# Side-chain edits to a nanobody against the UPF0235 protein BHK69_03685

The site on the alphaproteobacterial UPF0235 protein BHK69_03685 posed a problem of mixed chemistry. Its strands placed leucine and valine beside charged side chains, and its loops added further charges and polar backbone groups. A binder had to cover the nonpolar surface without burying those polar groups unpaired.

Target sequence: MPAWRESPDGLLLSVRLTPRGGRDGLDGVETLADGREVLKVRVRASPSDGEANAALVALLAKLLGLPRSRVTLVAGASARSKTVLLEGDSATLLARLAAFLAAG

The binder was a 118-residue nanobody (VHH) with this starting sequence: QVQLVESGGGLVRPGGSLRLSCAASGSTSSILVTGWYRQAPGKQRELVARITSEGLTKYADSVKGRFTISRDNAKNAVYLQMNSLKPEDTAVYYCNAFALLGEVTRYWGQGTQVTVSS

Modelled complex:
Amino acid sequence: MPAWRESPDGLLLSVRLTPRGGRDGLDGVETLADGREVLKVRVRASPSDGEANAALVALLAKLLGLPRSRVTLVAGASARSKTVLLEGDSATLLARLAAFLAAG
Amino acid sequence: QVQLVESGGGLVRPGGSLRLSCAASGSTSSILVTGWYRQAPGKQRELVARITSEGLTKYADSVKGRFTISRDNAKNAVYLQMNSLKPEDTAVYYCNAFALLGEVTRYWGQGTQVTVSS
Repeated sequence: MPAWRESPDGLLLSVRLTPRGGRDGLDGVETLADGREVLKVRVRASPSDGEANAALVALLAKLLGLPRSRVTLVAGASARSKTVLLEGDSATLLARLAAFLAAG
Repeated sequence: QVQLVESGGGLVRPGGSLRLSCAASGSTSSILVTGWYRQAPGKQRELVARITSEGLTKYADSVKGRFTISRDNAKNAVYLQMNSLKPEDTAVYYCNAFALLGEVTRYWGQGTQVTVSS
């Protein structure tokens, strides 16, 4: 199962979040033991759910040029494995995401 | 498919309260997030509040502390309790949802008018 799903109204991301990562950033795609892919993301924020979640949303909004109102943590608020909805043209958003991953 | 129907709008004096309801029907278990947007004449539509299927909420700064979004899973409904209403809250309020039905698809209701006036 890929780390993202394209759709006309948005891009749905499967994310594994690491708090206290020393920096905010994307760490690439990892294949989990069950075969699912996740986008690894690290944030400097504390592991408390509210702080790390807010940092995740802010990072994705900044990297993709979206207002925070278009970035929604839709599942996994209390888990490291999370699902995030990005509102917008998914092909454009995915191209931006892929460029960041390739530049790393 | 998902259908969204708003109700509860009306005319109210400044300082008053209204409760908007958004009833969802169809493939409601596929809904990821439901929100309220508003559009005043001559303005762009803006997010007011949203709530995810896990209950995580977000509010526009202009309504924090005055508005509360909630959901009733048994009735497939999302509510917006609007307290301490101000004339600048006057707008058409729209219910909106994103659902995963093979693809992520956005759905809009038809809107309900809220007017705050002396």

Every structure and binding outcome described here came from computational prediction, not measurement. Residues are numbered sequentially along each chain, without an antibody scheme.

In the starting model, the binder's CDR1 loop lay against target V74, and CDR2 followed the target from S69 to A77. CDR3 covered target residues between R5 and L12, along with L85 and E87. Each trial was made from, and compared with, the working design, meaning the best design up to that point.

Trial 1. The CDR1 edit L32Y made predicted affinity fall sharply. The leucine had rested against target V74, whereas the tyrosine variant could not be placed on the target with confidence. A longer, rigid ring with a hydroxyl may have fitted this aliphatic patch poorly, although no reliable contacts were available to confirm it. L32 was retained.

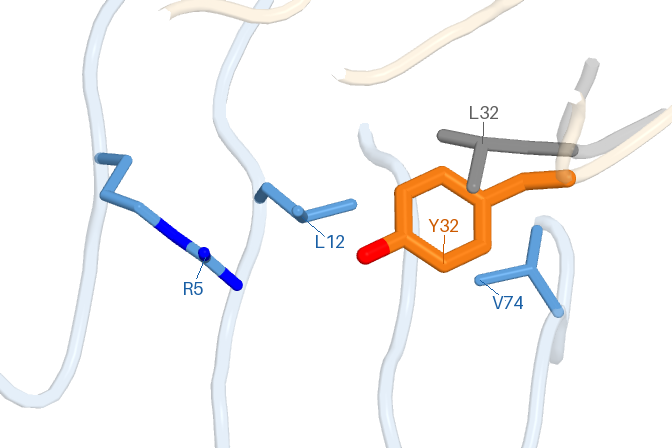
L32Y near target R5, L12 and V74, with the old side chain in gray, the new one in orange and target residues in blue. The close-ups each come from a single predicted structure, whose polar contacts are dashed; some don't hold up in repeat predictions, and the text doesn't count them.

Trial 2. V104K, in CDR3, was computed to be strongly unfavorable. The valine had packed against target S7 and L12 while its backbone hydrogen-bonded to S7. The lysine variant had no dependable binding mode, plausibly because a long, charged side chain was costly to bury beside a leucine. The edit was discarded.

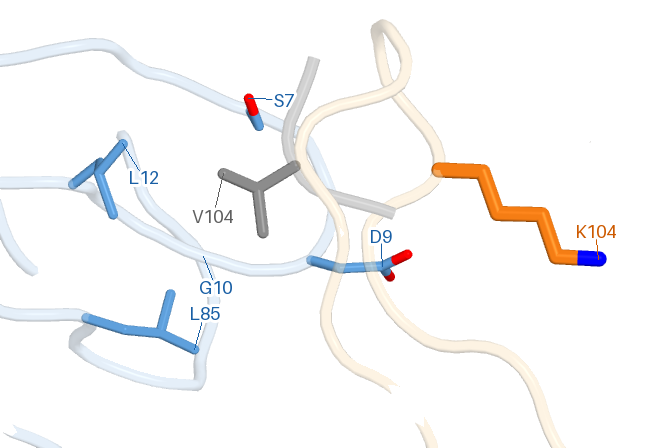
V104K laid onto the earlier design's pose, with target S7, D9, G10, L12 and L85.

Trial 3. With E103I in CDR3, predicted binding was essentially unchanged. The glutamate had touched target S7 and P8, and isoleucine kept only the P8 contact. The negative charge therefore appeared to contribute little, and a nonpolar replacement offered no clear advantage. The working design kept E103.

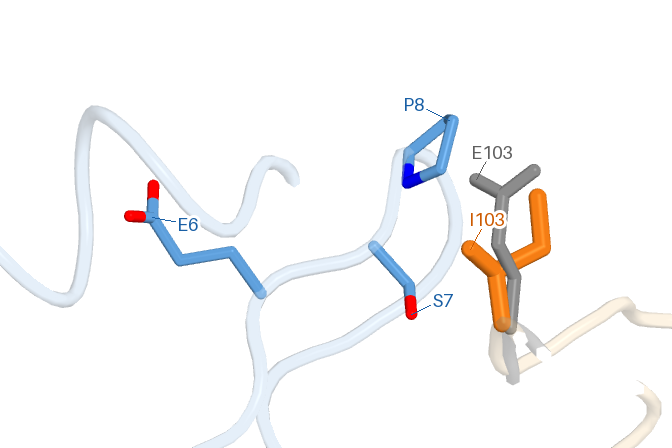
E103I beside target E6, S7 and P8.

Trial 4. The paired CDR2 edits R50I/E54D greatly reduced predicted binding. Binder R50 had hydrogen-bonded to target T72 and the backbone of S69 and V71. Binder E54 had lain against target A75 and bonded to the backbone of G76 and A77. The variant yielded no trustworthy complex. An isoleucine side chain cannot form hydrogen bonds, and aspartate has less reach than glutamate, so either edit could have been responsible. Neither was kept.

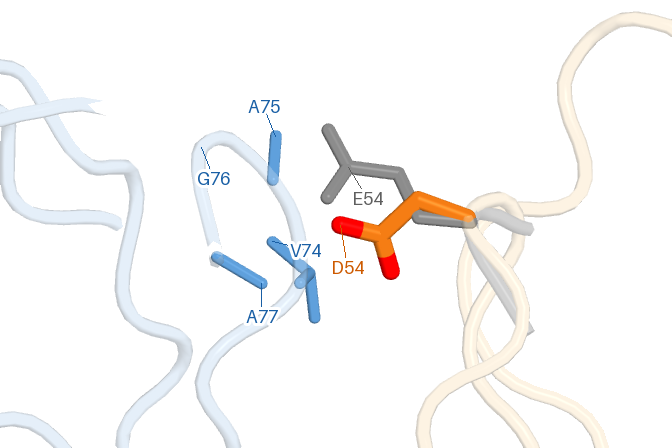
E54D laid onto the earlier design's pose, with target V74, A75, G76 and A77.

Trial 5. For F98W/R106I, both in CDR3, predicted affinity fell steeply. Binder F98 had covered target D9, L85 and E87, while binder R106 had contacted D9 and formed a salt bridge with E87. The variant's placement was too uncertain to interpret. A larger ring together with a branched, uncharged side chain may have disturbed this shared patch, but the two effects were not separated. Both edits were dropped.

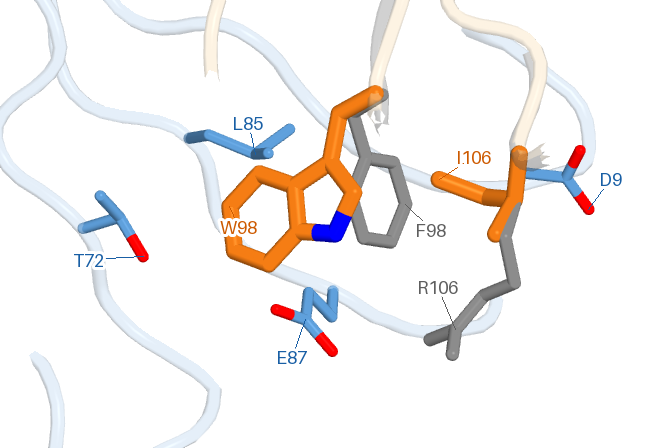
F98W/R106I laid onto the earlier design's pose, with target D9, T72, L85 and E87.

Trial 6. R106K left predicted binding about the same. Lysine preserved the packing and backbone hydrogen bond with target D9 but lost the salt bridge to E87. Elsewhere, binder R50 gained contact with target S69, and binder F98 lost contact with D9. The salt bridge thus seemed dispensable, making its loss alone an unlikely explanation for trial 5. The edit was not adopted.

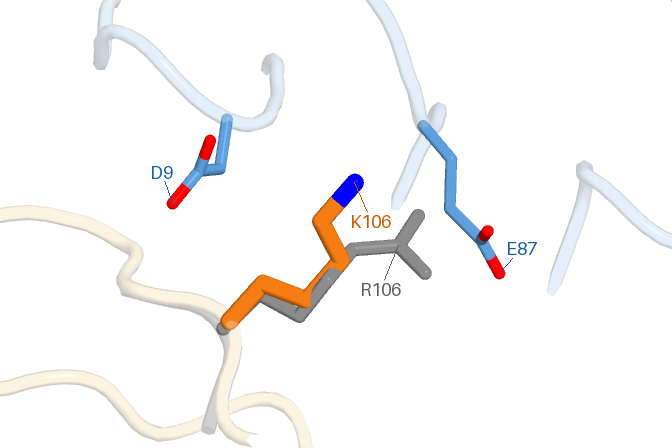
R106K with target D9 and E87.

Trial 7. With R50K in CDR2, predicted affinity rose. Lysine kept the hydrogen bonds to target T72 and the S69 backbone, while giving up arginine's bond to the V71 backbone and its packing against T72. These losses did not explain the gain. One possibility was that a compact ammonium group suited this polar stretch better than a broad guanidinium group. R50K entered the working design.

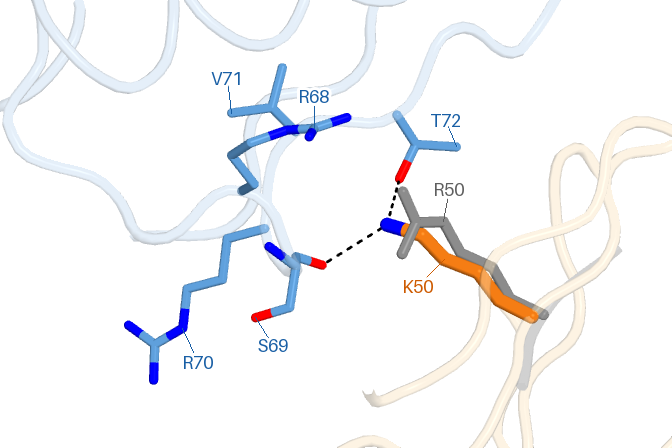
R50K alongside target R68, S69, R70, V71 and T72.

Trial 8. The CDR3 edit L100W was computed to be neutral. In the working design the leucine touched only target R5, and tryptophan extended to L12 as well. Binder V104 gained contacts with target D9, G10 and L85, while binder R106 lost its salt bridge to E87. The position evidently had room for a large ring, but the added packing brought no net benefit, and L100 stayed.

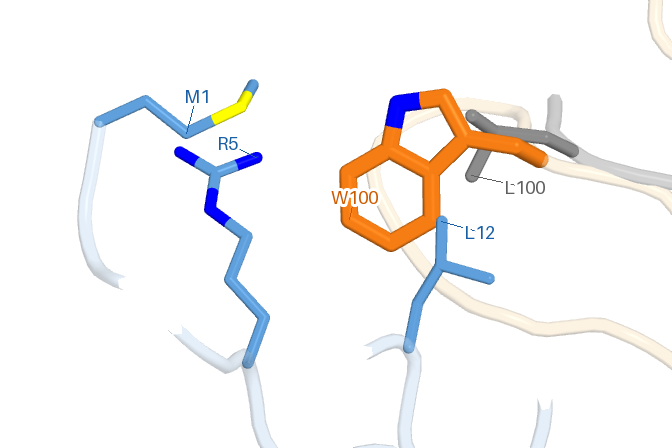
L100W with target M1, R5 and L12.

Trial 9. F98W on its own left predicted affinity about level. Tryptophan retained phenylalanine's contacts with target D9, L85 and E87 and added G10. However, binder L100, E103 and V104 lost their packing against target R5, P8 and S7, respectively, which may have offset the wider coverage. The edit was not kept. Its tolerance here suggested that the fall in trial 5 involved R106I or the combination, although the working design had since changed.

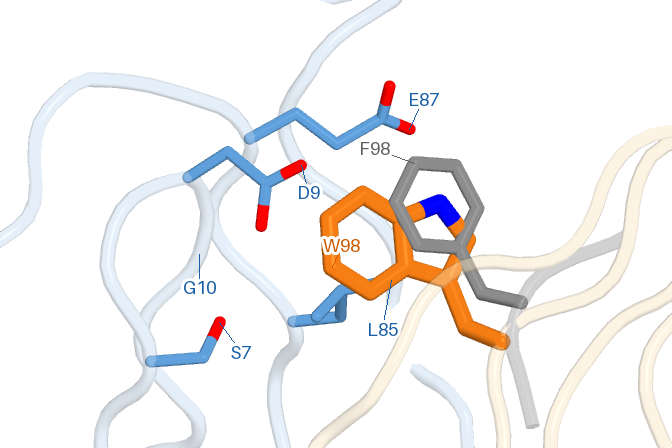
F98W among target S7, D9, G10, L85 and E87.

Trial 10. After E103H, predicted binding was effectively unchanged. Histidine lay against target P8, just as glutamate did in the working design. As in trial 3, this proline contact appeared fairly indifferent to side-chain chemistry. The working design remained as it was.

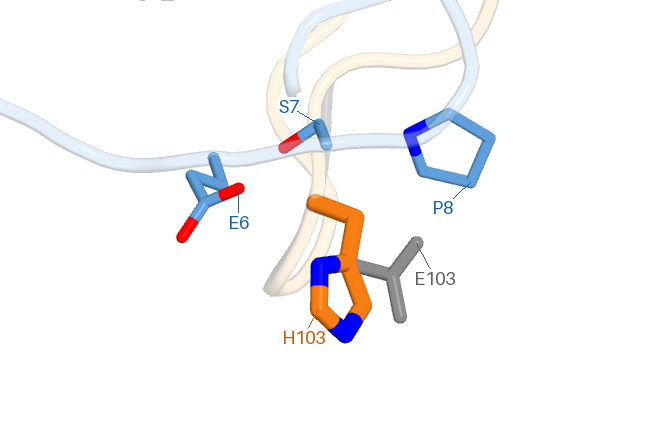
E103H beside target E6, S7 and P8.

Trial 11. L100Y made no appreciable difference to predicted affinity. Tyrosine kept the contact with target R5 and added L12, and binder V104 gained packing against target D9 and L85. As with tryptophan, an aromatic ring was accommodated, yet a more extensive interface did not amount to a better design. Leucine was retained.

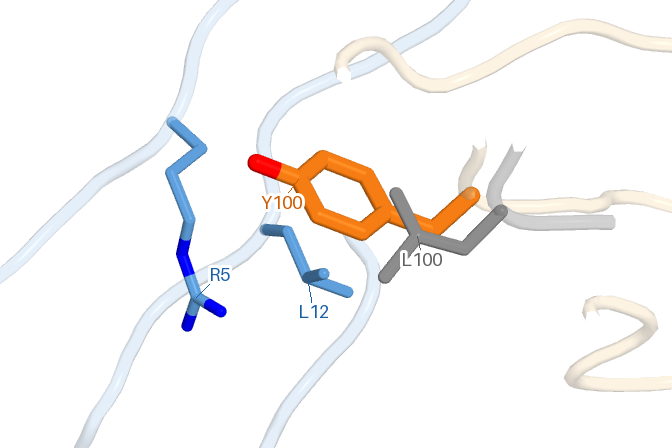
L100Y with target R5 and L12.

Trial 12. K58Y, in CDR2, improved predicted binding. The lysine had only grazed target R68, a residue of like charge. Tyrosine instead packed against target T72 and hydrogen-bonded to the backbone of L73. The gain plausibly came from a ring that could cover the strand while offering a hydroxyl to its backbone, and removing a positive charge near R68 may also have helped. K58Y was carried forward with R50K.

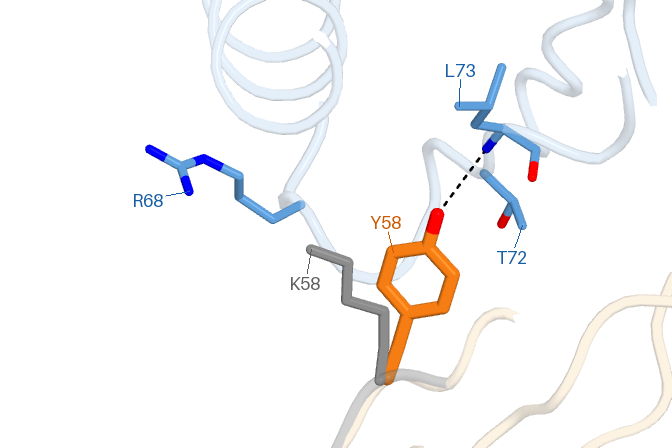
K58Y near target R68, T72 and L73.

Trial 13. The reversion K50R was computed to be highly unfavorable. In the working design, lysine hydrogen-bonded to target T72 and the S69 backbone, and now also packed against T72 and formed a salt bridge with E87. Arginine kept the polar interactions but lost the T72 packing, and binder V104 lost its packing against target S7. These small differences did not account for so large a fall, but the preference for lysine agreed with trial 7. K50 was retained.

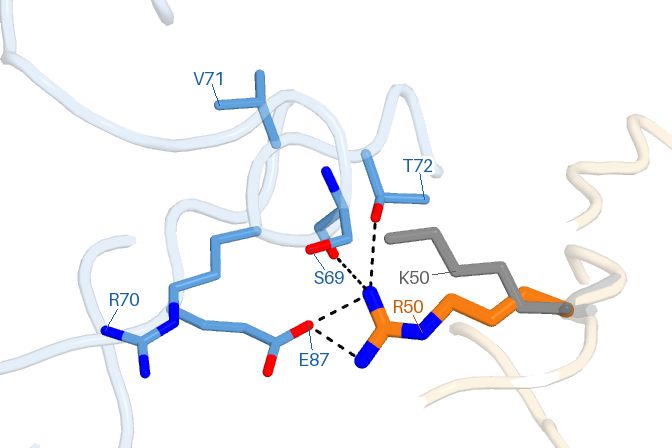
K50R with target S69, R70, V71, T72 and E87.

Trial 14. With L100I, predicted affinity fell. Leucine reached both target R5 and L12 in this working design, whereas isoleucine reached only R5, and binder E103 lost contact with target P8. Branching closer to the backbone probably drew the side chain away from L12 and may have shifted the tip of CDR3. The edit was rejected.

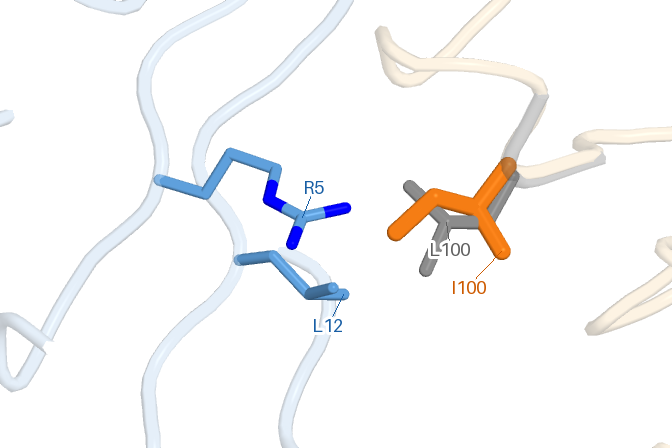
L100I with target R5 and L12.

Trial 15. The CDR3 pair E103H/R106V was computed to be favorable. Histidine kept the contact with target P8, and valine kept the packing and backbone hydrogen bond with target D9, so the contacts did not explain the gain. Binder R106 already lacked its salt bridge in the working design, which may have made its charge easy to give up. The neutral result of trial 10 pointed toward valine or the combination, but R106V was not tested alone. Both edits joined the working design.

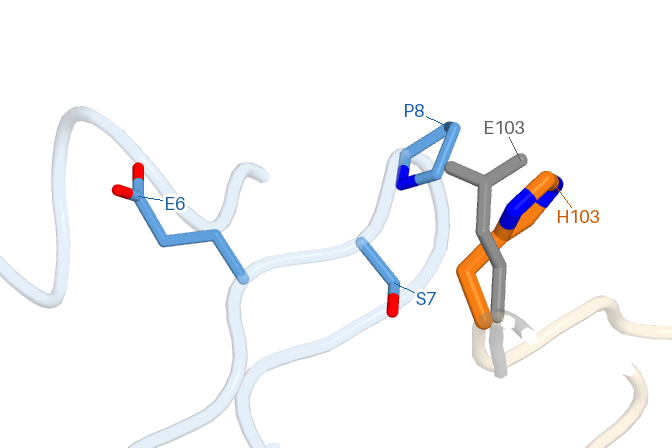
E103H, one edit of the pair, with target E6, S7 and P8.

Trial 16. L100I, repeated in the new working design, again reduced predicted binding. Where leucine had packed against target R5 and L12, isoleucine made only marginal contact with either. Since tryptophan and tyrosine had been tolerated, the position appeared to need reach that hydrophobicity alone could not replace. L100 stayed.

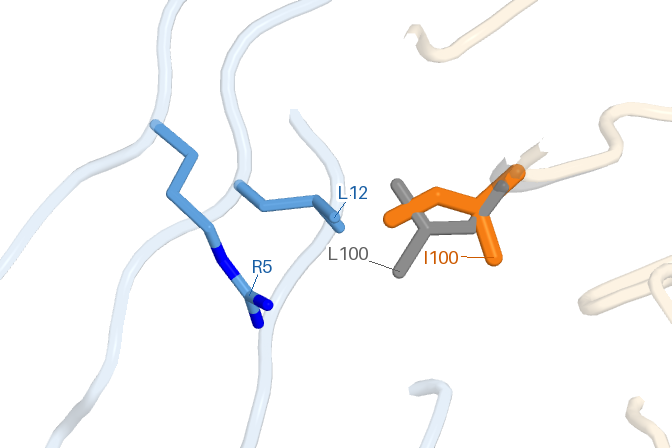
L100I in the later design, beside target R5 and L12.

Trial 17. For T105S/V106A in CDR3, predicted affinity fell. Serine, like threonine, only brushed target D9, and alanine preserved valine's packing and backbone hydrogen bond there. Binder Y58 even regained its contacts with target T72 and L73, which were absent from the working design's model. The contacts thus gave no reason for the loss. Removing two β-branched side chains may have made the segment less inclined to stay extended, but neither edit was isolated. Both were discarded.

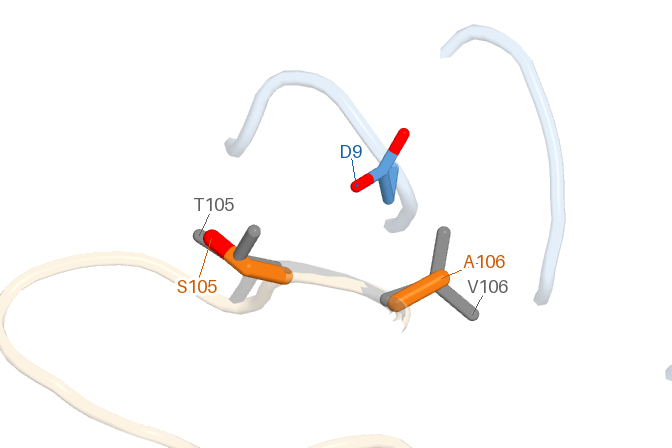
T105S/V106A with target D9.

The best design overall was that of trial 15, which carried R50K/K58Y/E103H/R106V. Its predicted binding was greatly improved over the start, and its interface was modelled with confidence.

Final sequence: QVQLVESGGGLVRPGGSLRLSCAASGSTSSILVTGWYRQAPGKQRELVAKITSEGLTYYADSVKGRFTISRDNAKNAVYLQMNSLKPEDTAVYYCNAFALLGHVTVYWGQGTQVTVSS

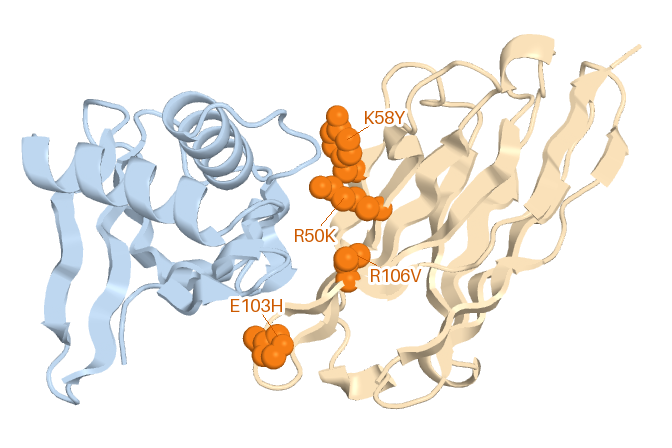
The whole final complex, with the target in pale blue, the binder in pale orange and the side chains changed by R50K/K58Y/E103H/R106V as orange spheres.

Taken together, the predictions favored nonpolar cover over target L12 and V74, flanked by hydrogen bonds. Binder L32, V33 and T52 gathered around target V74, while binder L56 lay against target L73 and A77 and framework L47 met target S69. Binder E54 bonded to the target backbone at G76 and A77. Lysine was preferred to arginine at binder position 50, facing target S69 and T72. Tyrosine was preferred to lysine at 58, although its contacts did not persist in the final model.

In CDR3, the predictions favored valines at 104 and 106, whose backbones bonded to target S7 and D9, with the support for V106 coming jointly with H103. Either tested aromatic side chain served at 98, over target L85 and E87. Position 100 accepted leucine or a ring able to reach target R5 and L12, and 103 tolerated varied chemistry against target P8. The predictions argued against tyrosine at 32, lysine at 104 and isoleucine at 100, and against the pairs R50I/E54D, F98W/R106I and T105S/V106A.